# A helical minibinder on a DNA primase

The surface covered by this binder is a patch of strands and adjoining loops, where exposed aromatic rings lie among positively charged side chains. It belongs to a DNA primase from unclassified Candidatus Hydrogenedentes, and the sequence may represent one domain of the enzyme. All structures and binding effects described here are predicted by computation, not measured.

Target: MIAPKKRRPNGRHQNRLTSNSLPQRVLNVKTSLPAILFYVEELPGMVLRRESGWHDGGLCPFHDDQHAGSFKINLDTGAFRCFSCGAAGGDIIAFYRLRYCTDFMTALSDLEGRAGIWR

Starting binder: DPEEFAALVRQLSEAINELREKGLSPAAERRFDQMGDRAYDKFPADDPRLRREAIAELRRALRELRRQ

Co-folded model of the target and the binder:
Amino acid sequence: MIAPKKRRPNGRHQNRLTSNSLPQRVLNVKTSLPAILFYVEELPGMVLRRESGWHDGGLCPFHDDQHAGSFKINLDTGAFRCFSCGAAGGDIIAFYRLRYCTDFMTALSDLEGRAGIWR
Amino acid sequence: DPEEFAALVRQLSEAINELREKGLSPAAERRFDQMGDRAYDKFPADDPRLRREAIAELRRALRELRRQ
Repeated sequence: MIAPKKRRPNGRHQNRLTSNSLPQRVLNVKTSLPAILFYVEELPGMVLRRESGWHDGGLCPFHDDQHAGSFKINLDTGAFRCFSCGAAGGDIIAFYRLRYCTDFMTALSDLEGRAGIWR
Repeated sequence: DPEEFAALVRQLSEAINELREKGLSPAAERRFDQMGDRAYDKFPADDPRLRREAIAELRRALRELRRQ
């Protein structure tokens, strides 16, 4: 999903490093790319039936899964867990890192691009 | 017992899906989802009591679903 380019709010002259800090960049990604939208695109076999909480994620993308039901994602937090193979993480950035074998900074930068966030 | 829990998680998901096609009410579906959510939060903890509680909760949910 590619969002339209988003204008940044007018920055104040006294704006601190918080607008460019890693914690702020993480918050911006999670705000601009909610877990539900992220997982609908990342898990094409998942049938969306809830709007919050733990949800069946379909076949686990992290092992050769033959039977859906053991892979869960949290629509509120972005956390994920496969109770069969043990793959787990606390948010969509952790999912991206494991799914595409990238480090944290690469995953963050890629997700900022998906969210349409200007660096 | 991680393998037992994994099997229970899968069985609950399958049972809910099957009953949904037979007309499980949205309120009942939400109730069983909440039972699962509590177990999914408890089991990863490194605490045998919480793990036993999570397993028991999934078993109870499955028994109730299978009576539908």

The 68-residue binder initially meets the target with two helices. Helix 1 touches target Phe83, Lys72, Arg49 and the loop from His67 to Ser70. Helix 2 lies against target Arg50, Trp54, Lys72, Arg81 and Phe83. Every mutation is in the binder, and each mutant is compared with its parent, the best design up to that point.

## 1. Ser13 and Arg20

Together, p.Ser13Glu and p.Arg20Thr are expected to hurt binding severely. In the parent, helix 1 uses Ser13 to hydrogen-bond with target Lys72 and the Gly69 backbone, while Arg20 rests against target Arg49 despite their like charges. The mutant has no reliable bound arrangement. Glutamate might suit Lys72, but it could also be repelled by nearby target Asp56. Neither mutation can be blamed individually, and both are dropped.

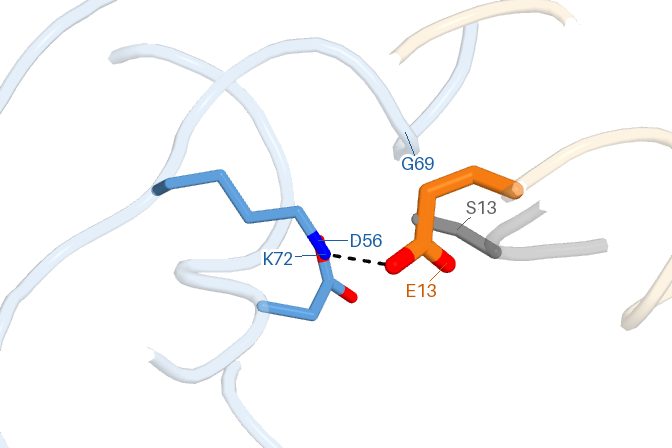
The p.Ser13Glu site with target Asp56, Gly69 and Lys72; close-ups show the old side chain in gray, the new in orange and target residues in blue. Each close-up shows one of several predicted models, with close polar atoms joined by dashes; some don't hold up in repeat predictions, and the text doesn't count them.

## 2. Phe5, Asp33 and Asp37

The combination of p.Phe5Trp, p.Asp33Ala and p.Asp37Thr is also expected to hurt greatly. Binder Phe5 normally leans on target Phe83, and both helix 2 aspartates form salt bridges with target Arg50. No convincing complex emerges. Removing the charges that complement Arg50 is a plausible cause, although the larger ring at position 5 may contribute. The parent stays.

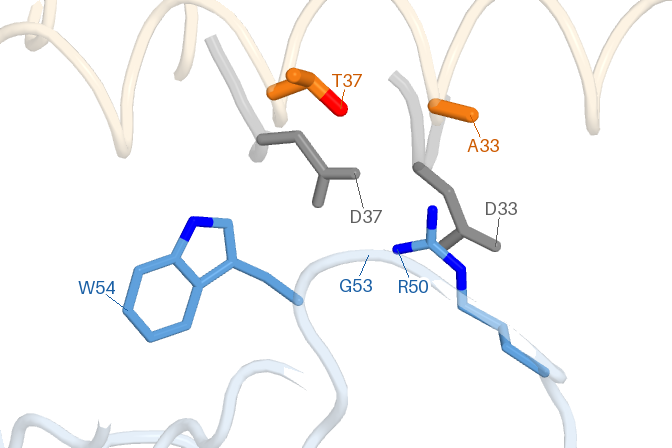
The p.Asp37Thr and p.Asp33Ala sites with target Arg50, Gly53 and Trp54, the mutant overlaid on the parent's pose.

## 3. Lys22 and Pro44

Introducing p.Lys22Ala with p.Pro44Leu is expected to help. Binder position 22 has no lasting target contact with either side chain. On helix 2, Pro44 touches target Arg81, whereas leucine reaches Trp54 as well, and neighbouring binder Phe43 now meets target Phe83. Wider nonpolar coverage probably explains the gain, though neither mutation is tested alone. Both carry forward.

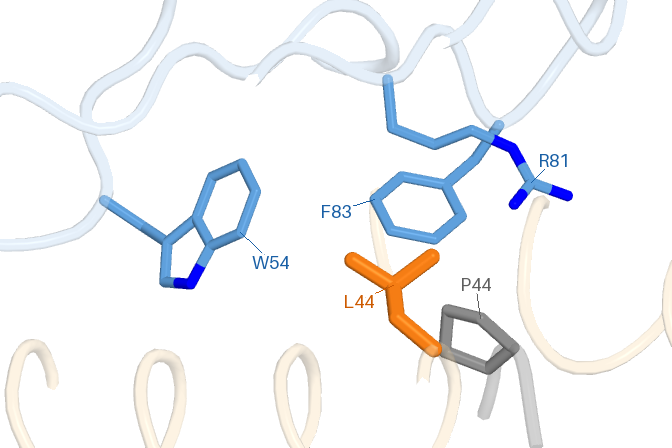
The p.Pro44Leu site with target Trp54, Arg81 and Phe83.

## 4. Arg30

On its own, p.Arg30Glu is expected to help. The helix 2 arginine has no stable partner on the target, but glutamate forms a salt bridge with target Arg50. The benefit likely comes from placing a complementary charge where a like charge stood. This mutant becomes the parent.

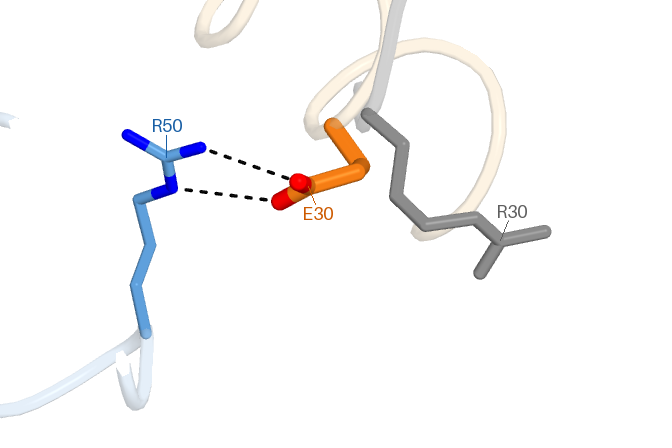
The p.Arg30Glu site with target Arg50.

## 5. Arg10 and Glu30

Pairing p.Arg10Gly with p.Glu30Trp is expected to hurt badly. Binder Arg10 only grazes target His67, Gly69 and Ser70 in this parent, while Glu30 pairs with target Arg50. The mutant cannot be placed with confidence. Tryptophan cannot supply that salt bridge, and flexible glycine may destabilize helix 1. Both mutations are discarded.

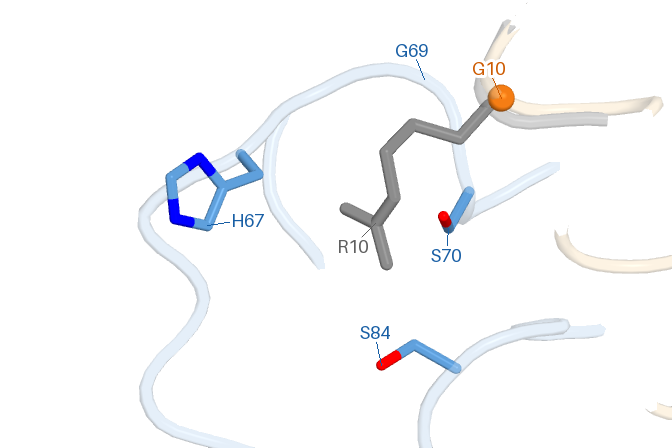
The p.Arg10Gly site with target His67, Gly69, Ser70 and Ser84.

## 6. Ser13, Asp33 and Tyr40

The trio p.Ser13Gln, p.Asp33Gln and p.Tyr40Ile is expected to help. Binder Gln13 gives up serine's hydrogen bond to the target Gly69 backbone, but still touches that residue, bonds to Lys72 and extends to Asp56. Gln33 stays against target Arg50 without a salt bridge. Ile40 covers target Trp54, Lys72 and Phe83, as tyrosine does.

Elsewhere, binder Val9 gains contact with target Lys72, Arg10 with Gly69, and Asp37 with Gly53. This suggests that the helices settle more snugly, though the credit cannot be divided. All three mutations enter the parent.

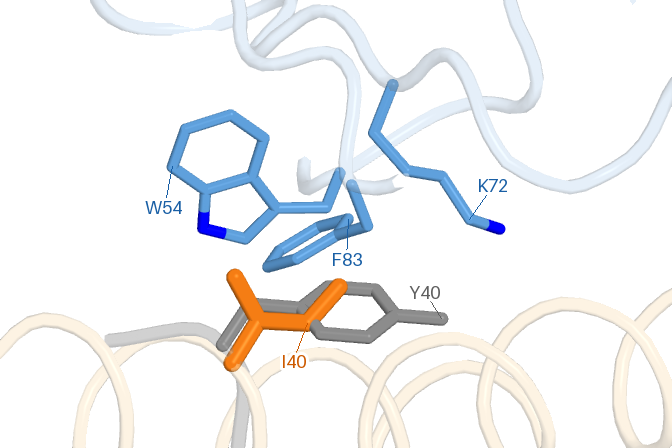
The p.Tyr40Ile site with target Trp54, Lys72 and Phe83.

## 7. Glu30

The reversion p.Glu30Arg is expected to hurt sharply. It replaces the salt-bridge partner of target Arg50 with a positive charge, and no dependable pose remains. Earlier parents accommodate Arg30, but they also carry Asp33. With that binder position neutral, Glu30 may matter more, and it is retained.

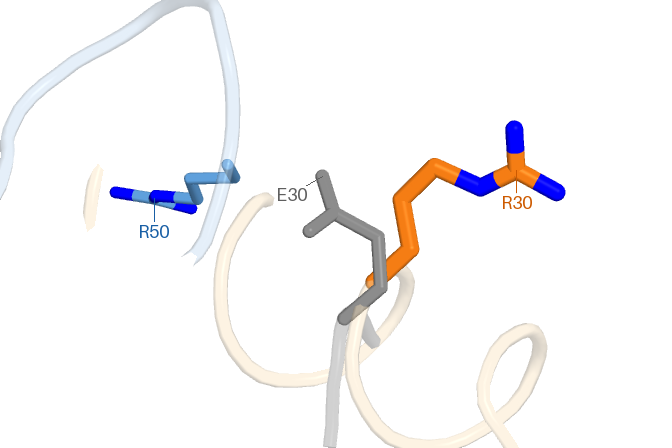
The p.Glu30Arg site with target Arg50.

## 8. Pro2 and Met35

With p.Pro2Ala and p.Met35Arg, binding is expected to stay about the same. These positions, on helices 1 and 2 respectively, make no persistent target contact before or after, consistent with the lack of effect. Neither mutation is adopted.

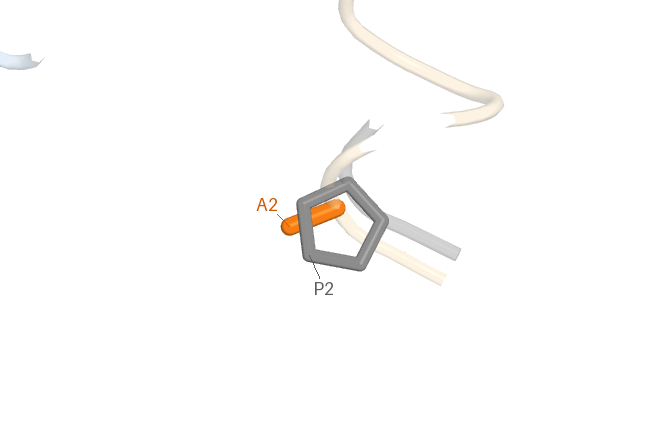
The p.Pro2Ala site, with no target residue near enough to draw.

## 9. Asp37

The single mutation p.Asp37Trp is expected to hurt greatly. Binder Asp37 forms a salt bridge with target Arg50, fits against Gly53 and Trp54, and hydrogen-bonds to the Trp54 backbone. With tryptophan, no credible complex is found. A bulky, uncharged ring seems unable to replace a small carboxylate in this close polar site. Asp37 stays.

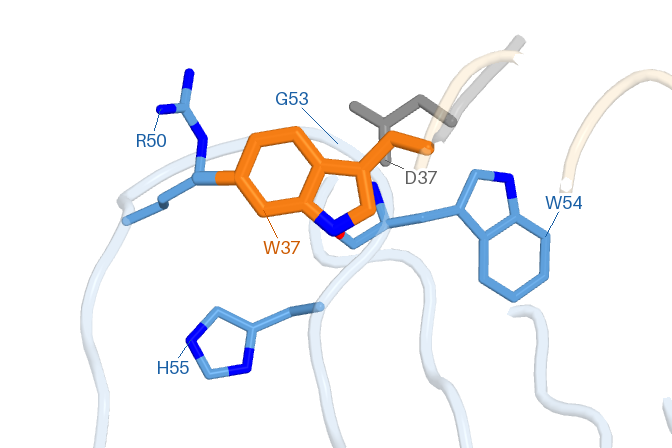
The p.Asp37Trp site with target Arg50, Gly53, Trp54 and His55.

## 10. Gln34

Little change is expected from p.Gln34Glu. Both side chains merely brush target Arg50 from helix 2. Unlike Glu30, binder Glu34 forms no salt bridge, which suggests that added negative charge needs the right geometry to be useful. The parent is unchanged.

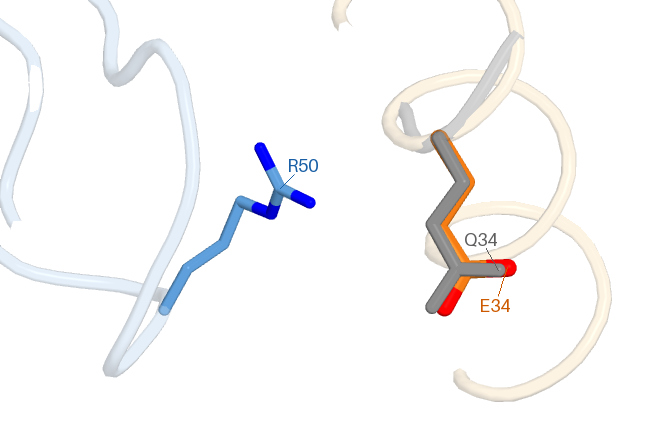
The p.Gln34Glu site with target Arg50.

## 11. Arg20, Glu29 and Ile40

Combining p.Arg20Lys, p.Glu29Ala and p.Ile40Val is expected to hurt severely. In the parent, binder Arg20 lies against target Arg49, which Glu29 touches only lightly, and Ile40 sits among target Trp54, Lys72 and Phe83. The mutant's placement is uncertain. Valine may underfill the aromatic patch, or the changes beside Arg49 may be responsible. None is kept.

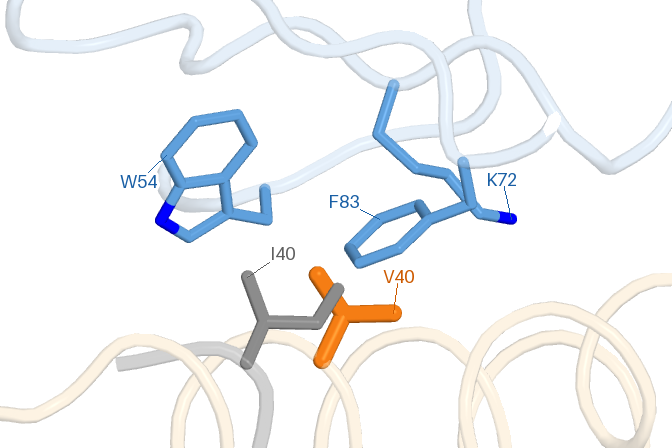
The p.Ile40Val site with target Trp54, Lys72 and Phe83.

## 12. Glu14

The mutation p.Glu14Asp is expected neither to help nor to hurt appreciably. From helix 1, glutamate skims target Ala68, and aspartate skims both His67 and Ala68. Binder Leu44 also picks up target Phe83, without an overall gain. This marginal position apparently accepts either acid, and Glu14 remains.

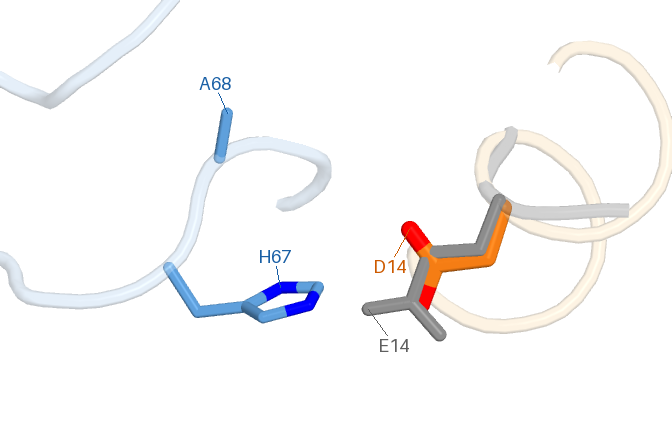
The p.Glu14Asp site with target His67 and Ala68.

## 13. Gln13

Shortening the side chain through p.Gln13Asn is expected to hurt. Asparagine loses the hydrogen bond to target Lys72 and the contact with Gly69, and scarcely reaches Asp56. A new contact between binder Leu44 and target Phe83 does not compensate. The still shorter serine also bonds to Lys72 in earlier parents, so placement of the polar group probably matters more than length alone. Gln13 is retained.

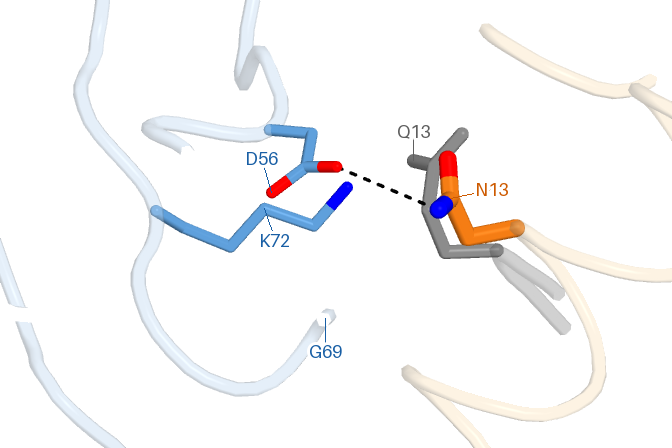
The p.Gln13Asn site with target Asp56, Gly69 and Lys72.

## 14. Arg20, Asp37 and Leu44

The aromatic substitutions p.Arg20Tyr, p.Asp37Phe and p.Leu44Phe are together expected to hurt badly. They alter the binder residues facing target Arg49, Arg50, Trp54 and Arg81, and leave no trustworthy pose. As with tryptophan, a ring at position 37 cannot pair ionically with Arg50. That may suffice to explain the loss, so the other two substitutions remain unjudged. All are dropped.

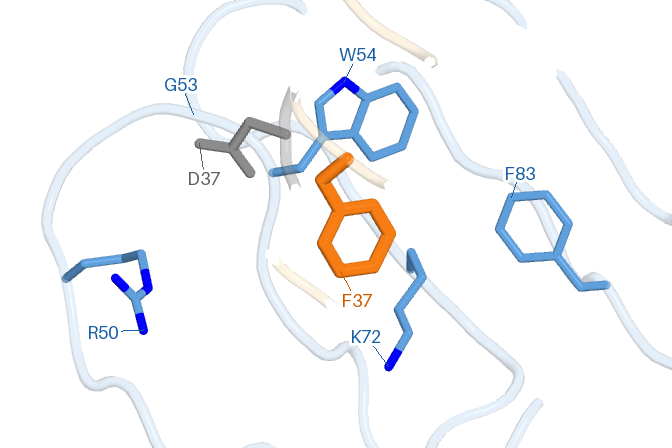
The p.Asp37Phe site with target Arg50, Gly53, Trp54, Lys72 and Phe83.

## 15. Ala6, Asp37 and Leu44

Taken together, p.Ala6Val, p.Asp37Ser and p.Leu44Lys are expected to hurt heavily. No well-defined complex results. Valine adds bulk where binder Ala6 meets target Phe83, serine removes the charge facing target Arg50, and lysine puts a positive charge where Leu44 touches target Arg81. Any could contribute, but losses with both small and large replacements suggest that position 37 needs its charge. The parent stands.

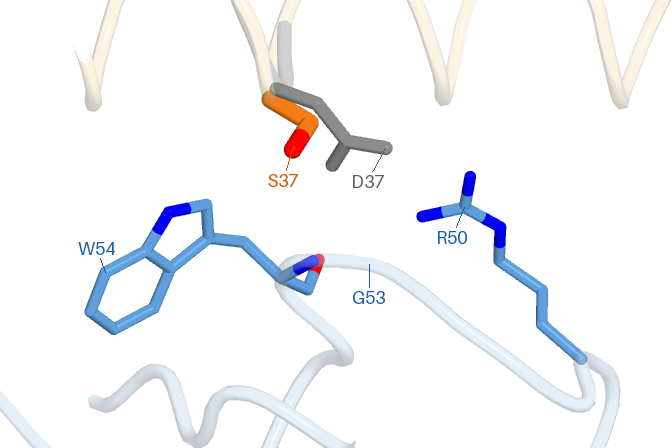
The p.Asp37Ser site with target Arg50, Gly53 and Trp54, the mutant overlaid on the parent's pose.

## 16. Leu12 and Ile16

The pair p.Leu12His and p.Ile16Leu is expected to hurt greatly. Neither helix 1 position holds a target contact in parent or mutant, so the contacts offer no explanation. Disturbed packing within the binder is one possibility. Both mutations are rejected.

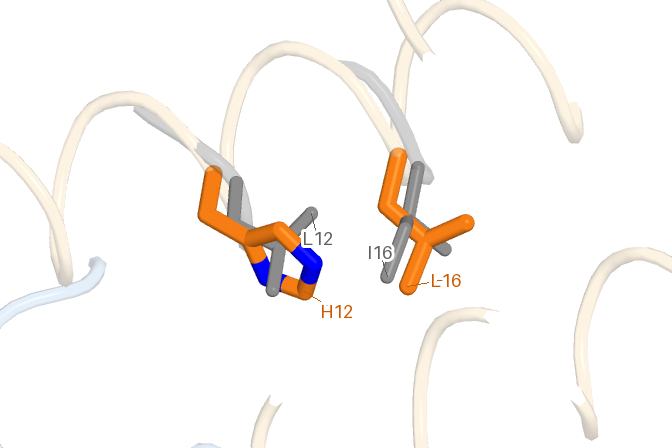
The p.Leu12His and p.Ile16Leu sites, with no target residue near enough to draw.

## 17. Gln33 and Phe43

Making p.Gln33Glu alongside p.Phe43Asn is expected to hurt. Binder Glu33 rests on target Arg50 as glutamine does, gaining no salt bridge, and position 43 has only a glancing contact with target Phe83 either way. These contacts do not account for the decline, though exchanging a nonpolar ring for asparagine might weaken helix 2. The parent is kept.

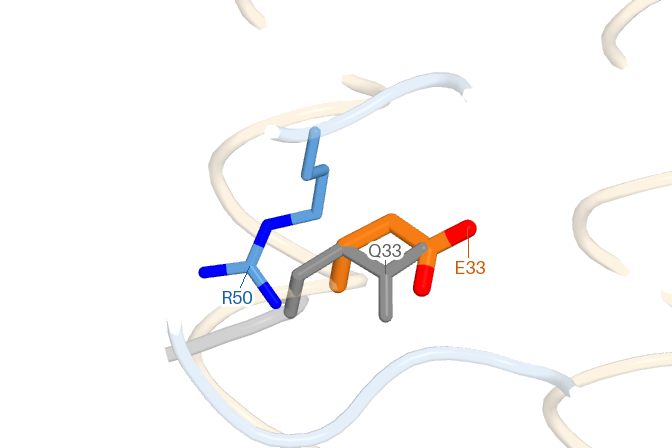
The p.Gln33Glu site with target Arg50.

## The final design and the target's preferences

The best design is mutant 6, which carries p.Ser13Gln, p.Lys22Ala, p.Arg30Glu, p.Asp33Gln, p.Tyr40Ile and p.Pro44Leu. It is predicted to bind far better than the starting design, with a confidently modelled interface.

Final binder: DPEEFAALVRQLQEAINELREAGLSPAAEERFQQMGDRAIDKFLADDPRLRREAIAELRRALRELRRQ

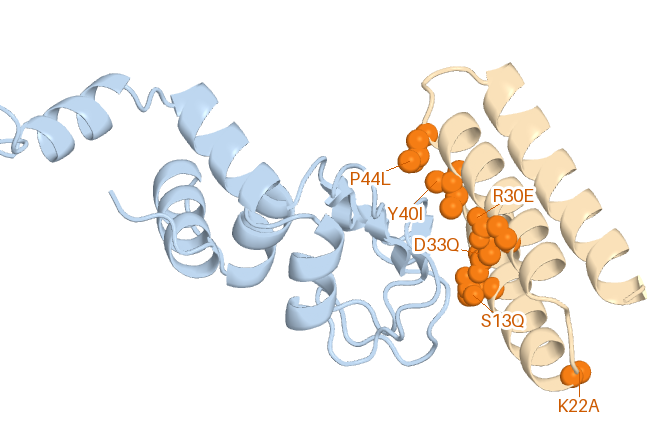
The final complex, with the target in pale blue, the binder in pale orange and side chains that differ from the start as orange spheres.

The predictions favor well-placed acids around target Arg50. Binder Glu30 and Asp37 have the clearest support, since each is tested by a single mutation. Position 33 can be neutral, and an acid at 34 adds little. At binder position 13, they favor a polar group able to hydrogen-bond with target Lys72, with glutamine preferred over asparagine.

Over target Trp54 and Phe83, the favored design presents nonpolar side chains: Phe5, Ala6, Val9, Ile40 and Leu44, with binder Asp41 hydrogen-bonding to Trp54. Their individual contributions are less certain, because none is changed alone.

The predictions argue against positive charge at binder position 30 and against bulk or loss of charge at 37. They also advise caution in replacing Leu12 and Ile16 together, even though neither steadily touches the target.